# Tuning a helical minibinder against a mushroom peroxiredoxin

The starting design was an 80-residue helical minibinder, set against the thioredoxin-dependent peroxiredoxin of Agaricus bisporus var. burnettii.

Target sequence: MSGYKALIGKAAPPFKLKNYDGNDYDVKPGEKGIPLVIFFYPQAGSFGCTRQACQFRDAVAEKMNFSADKVEIIGVSPDPVDKQEAFVTKEKLTYPVLSDVSKSVAGLYGVGRGMWGIAAIARVTFVIDKKGIVRDAFEGTMNFGAHATFVEKWLETLKSEA

Starting design: SLREKLFEIFERIFFSVYAATKILNGEPDEDVKEELKEAAEAEGEEADEEDDGIEGRLARVARLIPYDLPILARRIASLQ

The predicted pose of the binder on its target:
């Protein structure tokens, strides 16, 4: 029923957003020939968003399947660039963190509001294979650590595919 | 903004309810385990070995309440 589930099995939409550093970041799924993980989160700096972002940061630093030559991981939220920059600086995040103020990219991915409208967008993580096809999406509102676990399981599956 | 502050308040409330539910049902959860560790450390204690009986589950929930309430109160006060 959810709009984002309709993307499973389809080409992930390309888009361009400002990164936390103010530069344009162009997302063309499949272009790099490695899996792409996009995690949408409601608000930079909140309790849950911080736990989630730091868990991805730690996975990138500590786990072989999460190294930058094997997967691209990016975060997206409706926060303006300056709030994304503060978030990245404070939490020492090591991946692109993109500003989707209009929520146009959340809309392209079928990610609506979360928590009965209280959250600007729902907490949803997409796994996209090296050909740019959405393989799965996971929504987890309060189980923040389940997002990194969801990705880890998919990356194990995807590394054996041609 | 006011909406952003309200999100932070409700996220914390909902997580507290989520955590209590996981503890009382005996369901493991890595975010809940980390929260229990933080709560114990705030009291200057080590996290207890898990007693999976009802008394152990209630004790863990009871530890979280004094840890969570001051955090929530400060966030509510910031609405001024």

The binder's first helix made most of the interface. Its Phe7, Phe10, Phe14, Phe15 and Tyr18 lay across a largely hydrophobic surface that included target Phe47, Met115, Ile118, Met142 and Phe144. Among them, binder Glu11 reached target Ser46, Arg123 and the Phe47–Gly48 backbone. The second helix sat beside target Arg51, Gln55 and Phe144.

All structures and binding outcomes here were computed, not measured. Each candidate was compared with the working design, the best up to that point.

## 1. p.Phe15Val/p.Asp31Gln/p.Glu38Met

Binder Phe15 rested on target Phe47 and Phe144, Asp31 hydrogen-bonded to target Gln55 and the Phe144–Gly145 backbone, and Glu38 paired with target Arg51. The binder bearing these mutations was predicted to fall far short of the working design. Val15 reached both rings and Gln31 kept backbone bonds, but the Gln55 bond and the Glu38 salt bridge disappeared. Those losses, or valine's smaller surface, could have been responsible.

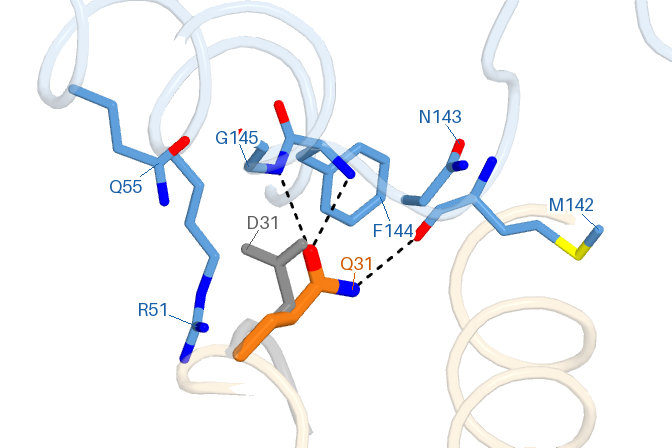
Binder p.Asp31Gln near target Arg51, Gln55 and Phe144, with the old side chain gray, the new one orange and target residues blue. In every panel, a dashed line is a polar contact in that particular model; a bond that most other predictions lack is treated as absent in the text.

## 2. p.Phe14Ala/p.Tyr18Met/p.Glu30Asp

Binder Phe14 contacted target Met115, Trp116 and Met142, Tyr18 covered target Met142 and Asn143, and Glu30 was peripheral. With these changes, predicted affinity slipped. Ala14 retained only Met142, which Met18 merely grazed, suggesting that this hydrophobic patch was left underfilled.

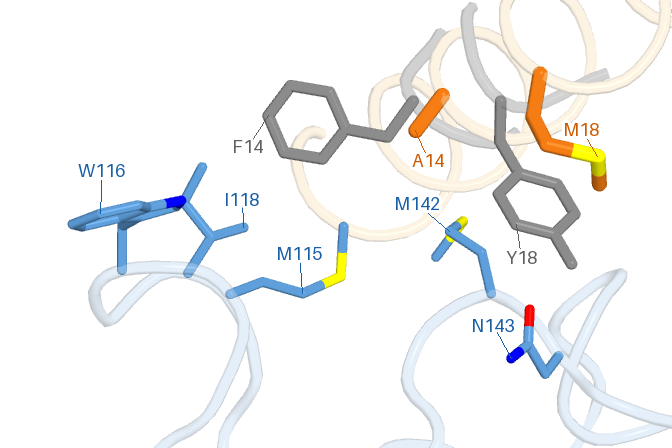
Binder p.Phe14Ala/p.Tyr18Met near target Met115, Trp116, Met142 and Asn143.

## 3. p.Phe7Ile/p.Phe10Ile/p.Glu30Ser

Binder Phe7 nestled among target Pro42, Gln43, Ser46, Met115, Ile118 and Ala119. Binder Phe10 leaned on target Ile118, while Glu30 hardly reached the target. This variant showed poorer predicted binding. The pose shifted, Ile7 lost Pro42 and Ser46, and Ile10 moved onto target Met115 and Met142. Isoleucine probably filled the Phe7 pocket less completely than a ring.

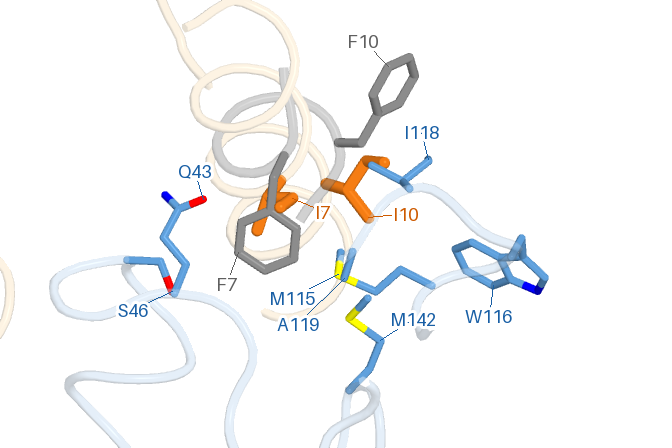
Binder p.Phe7Ile/p.Phe10Ile near target Gln43, Ser46, Met115 and Ile118.

## 4. p.Glu4Asp/p.Phe7Trp/p.Phe15Asp

Binder Glu4 engaged target Gln43 and Lys83, Phe7 occupied its pocket, and Phe15 met target Phe47 and Phe144. The combination seemed to hurt predicted binding badly. No reliable pose emerged, so any explanation is tentative: tryptophan may have crowded the pocket, and aspartate at 15 would put charge against aromatic rings.

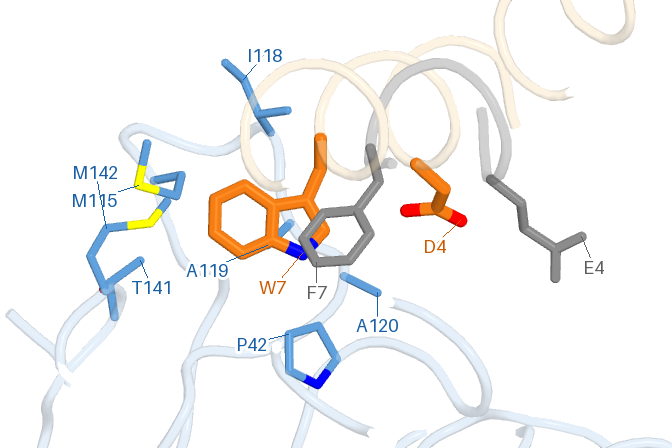
Binder p.Glu4Asp/p.Phe7Trp with target Pro42, Met115, Ile118 and Ala119.

## 5. p.Glu8Leu/p.Tyr18Glu/p.Asp31Leu

Binder Glu8 hydrogen-bonded to target Gln43, Tyr18 lay on target Met142 and Asn143, and Asp31 bonded to target Gln55 and nearby backbone. This candidate greatly underperformed the working design in the predictions. Leu8 touched target Ser46 and Leu31 target Arg51, Gln55 and Phe144, while Glu18 only brushed the surface. Leucine side chains cannot hydrogen-bond, and the added packing apparently did not compensate.

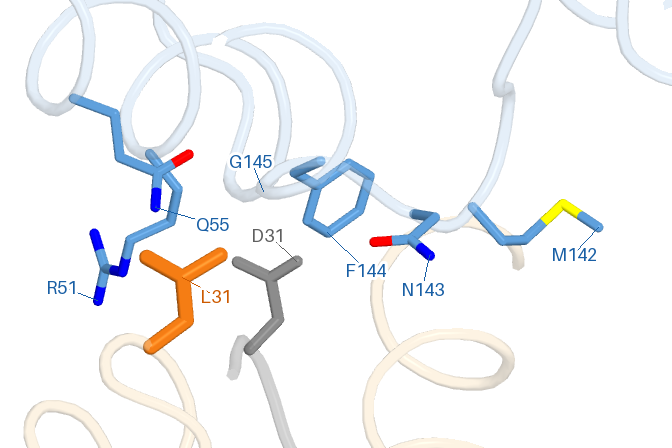
Binder p.Asp31Leu near target Arg51, Gln55, Phe144 and Gly145.

## 6. p.Glu8Leu/p.Glu11Met/p.Glu30Tyr

Binder Glu8 bonded to target Gln43, and Glu30 sat at the rim. Binder Glu11 held target Ser46, Arg123 and the Phe47–Gly48 backbone. Once these were replaced, computed affinity fell steeply. The binder could not be placed with confidence, plausibly because methionine lacks the carboxylate that gathered those hydrogen-bond donors.

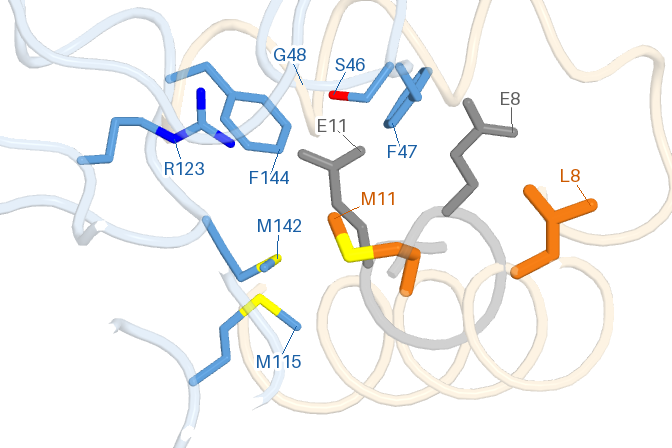
Binder p.Glu8Leu/p.Glu11Met, laid onto the earlier design's pose, with target Ser46, Gly48 and Arg123.

## 7. p.Phe14Met/p.Leu36Ala/p.Asp68Asn

Binder Phe14 lay against target Met115, Trp116 and Met142; Leu36 and Asp68 made no lasting target contact. The variant showed better predicted binding and became the working design, with all three mutations carried forward.

Met14 contacted both target methionines, and target Arg51 exchanged its salt bridges with binder Glu35 and Glu38 for one with Asp31. A flexible side chain may have fitted the patch more comfortably, although the other two mutations could have acted indirectly.

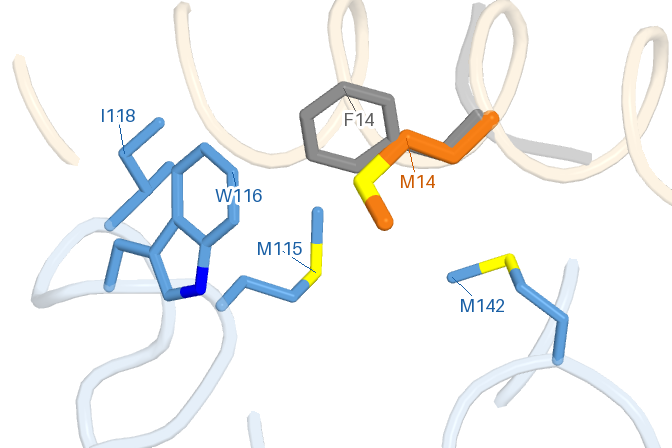
Binder p.Phe14Met near target Met115, Trp116 and Met142.

## 8. p.Phe10Gln/p.Glu11Ser/p.Phe15Leu

Binder Phe10 touched target Ile118, Glu11 occupied the polar site by target Arg123, and Phe15 met target Phe47 and Phe144. These mutations appeared very damaging to predicted binding. No dependable pose was found. Serine was probably too short to replace glutamate, and uncharged besides, but both flanking rings had also gone.

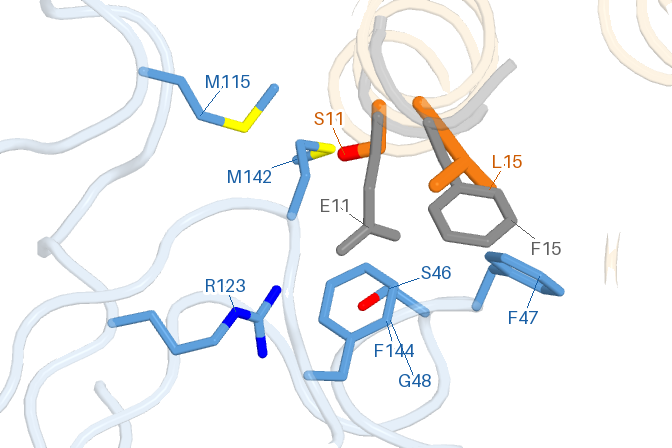
Binder p.Glu11Ser/p.Phe15Leu with target Ser46, Phe47, Arg123 and Phe144.

## 9. p.Leu6Ile/p.Glu11Arg/p.Glu34Val

Binder Leu6 grazed target Ile118, Glu11 paired with target Arg123, and Glu34 rested on target Arg51. The resulting binder was predicted to perform far below the working design. Its placement was uncertain, and repulsion between the new Arg11 and target Arg123 was a likely contributor.

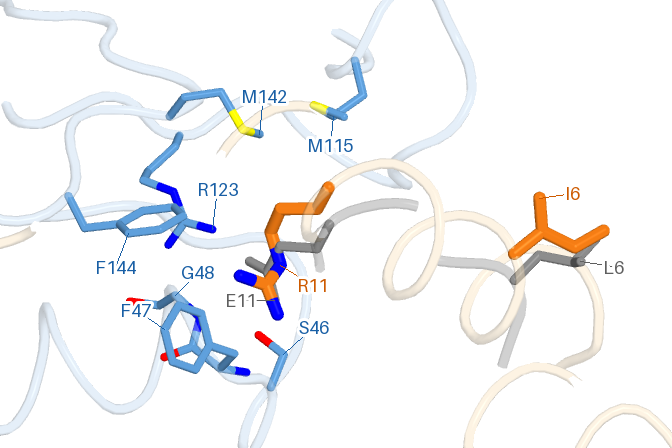
Binder p.Leu6Ile/p.Glu11Arg with target Ser46, Gly48 and Arg123.

## 10. p.Arg3Trp/p.Phe10Lys/p.Arg12Glu

In the working design, binder Arg3 sat near target Arg113, touched Ala120 and bonded to the Ile118 backbone. Binder Phe10 contacted target Ile118, and Arg12 target Phe47. With these substitutions, expected affinity dropped sharply. Trp3 scarcely met Ile118, and Glu12 lost Phe47. Lys10 reached Met115 and Ile118 and gained a backbone bond, but its charge may have suited that greasy surface poorly.

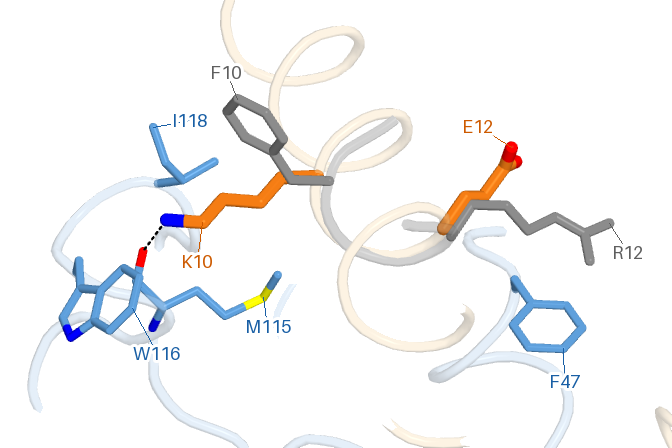
Binder p.Phe10Lys/p.Arg12Glu near target Phe47, Met115 and Ile118.

## 11. p.Phe10Asn/p.Met14Val/p.Phe15Val

Binder Phe10, Met14 and Phe15 together covered target Ile118, Met115, Met142, Phe47 and Phe144. This variant showed much poorer predicted binding. It had no trustworthy pose. Shrinking all three probably removed too much hydrophobic surface, and asparagine and valine also favor helices less.

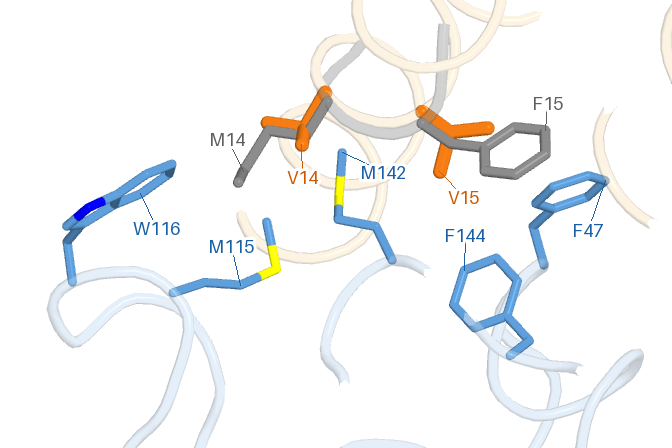
Binder p.Met14Val/p.Phe15Val with target Phe47, Met115, Met142 and Phe144.

## 12. p.Glu4Leu/p.Phe7Tyr/p.Glu11Asp

Binder Glu4 paired with target Lys83, Phe7 filled the pocket by target Pro42, and Glu11 made its polar network. The set seemed to weaken predicted binding. Tyr7 kept the pocket contacts and added a hydrogen bond to target Arg123, but Leu4 lost the salt bridge and Asp11 held only the target Gly48 backbone. Aspartate had the charge but apparently lacked the reach.

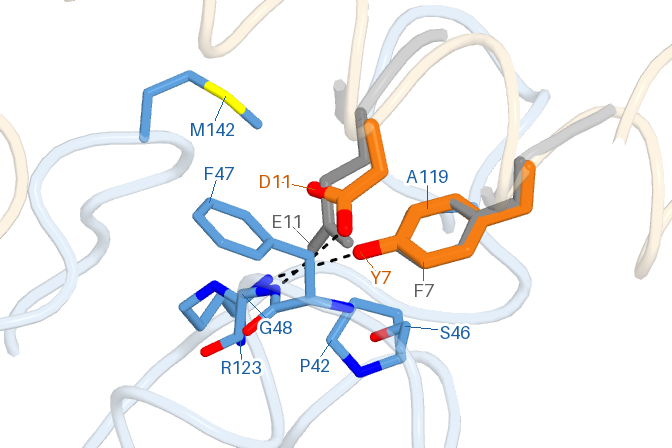
Binder p.Phe7Tyr/p.Glu11Asp near target Pro42, Ser46, Gly48 and Arg123.

## 13. p.Ser16Thr/p.Glu35His/p.Pro66Arg

Binder Glu35 now only skimmed target Phe47, while Ser16 and Pro66 had no consistent target partner. The binder bearing these mutations was predicted to outperform the working design and replaced it, keeping all three.

His35 settled against Phe47, and binder Asp31 regained its bond to the target Phe144 backbone. Thr16 and Arg66 remained off the interface. Ring packing may have helped, as may removing a proline from the third helix, but neither was tested alone.

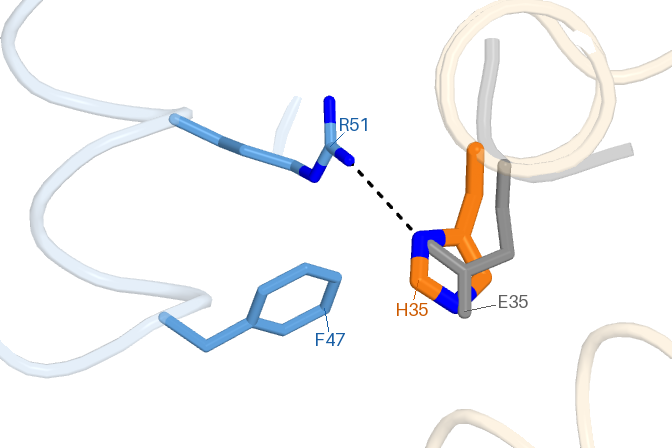
Binder p.Glu35His near target Phe47 and Arg51.

## 14. p.Phe10Val/p.Glu49Val/p.Arg63Gln

Binder Phe10 now touched target Met115 and Ile118; binder Glu49 and Arg63 lay off the interface. After these changes, predicted affinity was roughly preserved, and the working design stood. Val10 kept both contacts, suggesting that a small hydrophobic side chain sufficed there.

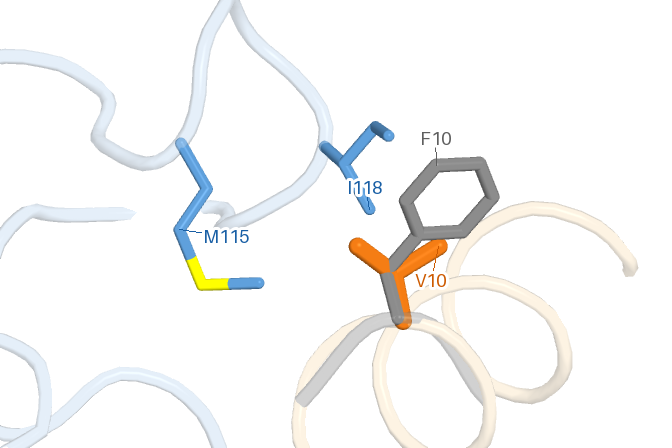
Binder p.Phe10Val beside target Met115 and Ile118.

## 15. p.Phe10Val/p.Glu49Val/p.Asp52Asn

Binder Phe10 rested on target Met115 and Ile118, while its loop residues Glu49 and Asp52 made no stable target contact. This variant showed essentially unchanged predicted binding and was not adopted. Val10 again held both partners and the loop residues gained none, consistent with position 10 not needing a ring.

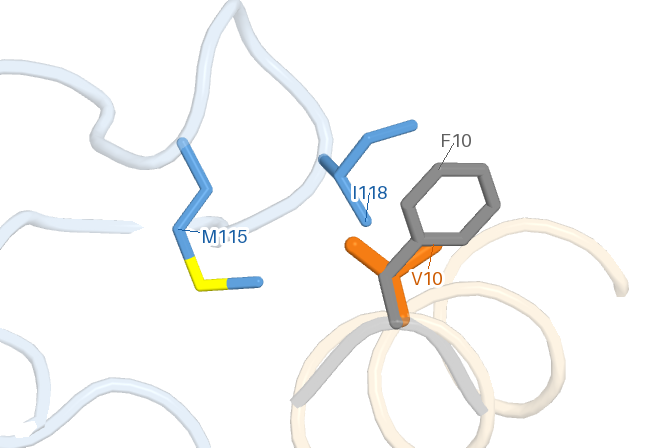
Binder p.Phe10Val with target Met115 and Ile118.

## The final design and what the target favors

Candidate 13 was the best overall, combining p.Phe14Met/p.Leu36Ala/p.Asp68Asn with p.Ser16Thr/p.Glu35His/p.Pro66Arg. It had a confidently modelled interface and was predicted to bind far better than the start.

Final design: SLREKLFEIFERIMFTVYAATKILNGEPDEDVKEHAKEAAEAEGEEADEEDDGIEGRLARVARLIRYNLPILARRIASLQ

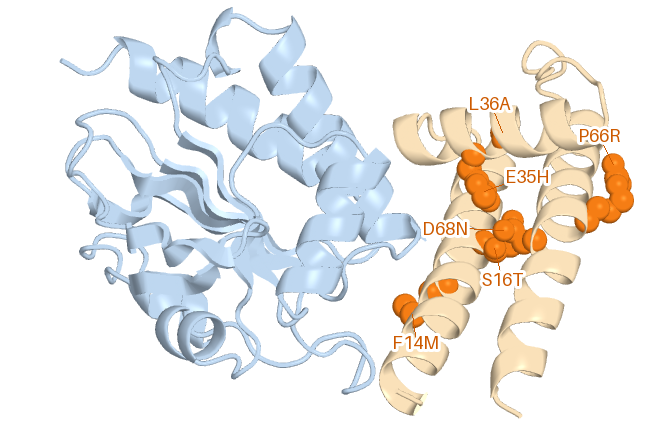
The final complex, with the target pale blue, the binder pale orange and side chains that differ from the start as orange spheres.

Because mutations came in groups, the preferences at each position are inferences. The predictions favored a glutamate at binder position 11, long enough to join target Ser46, Arg123 and the Phe47–Gly48 backbone. Around it they favored phenylalanine at 7 for the Pro42–Ile118 pocket and at 15 for target Phe47 and Phe144. Methionine suited position 14 and tyrosine 18, both over target Met142, while 10 accepted phenylalanine or valine. On the second helix, Asp31 supplied hydrogen bonds to target Gln55 and the Phe144–Gly145 backbone, and His35 offered a ring to target Phe47.

The predictions argued against shortening, neutralizing or reversing the charge of binder Glu11, replacing Phe7, Phe15 or Asp31, putting a small residue at 14, or bringing polar side chains to the hydrophobic face at 10.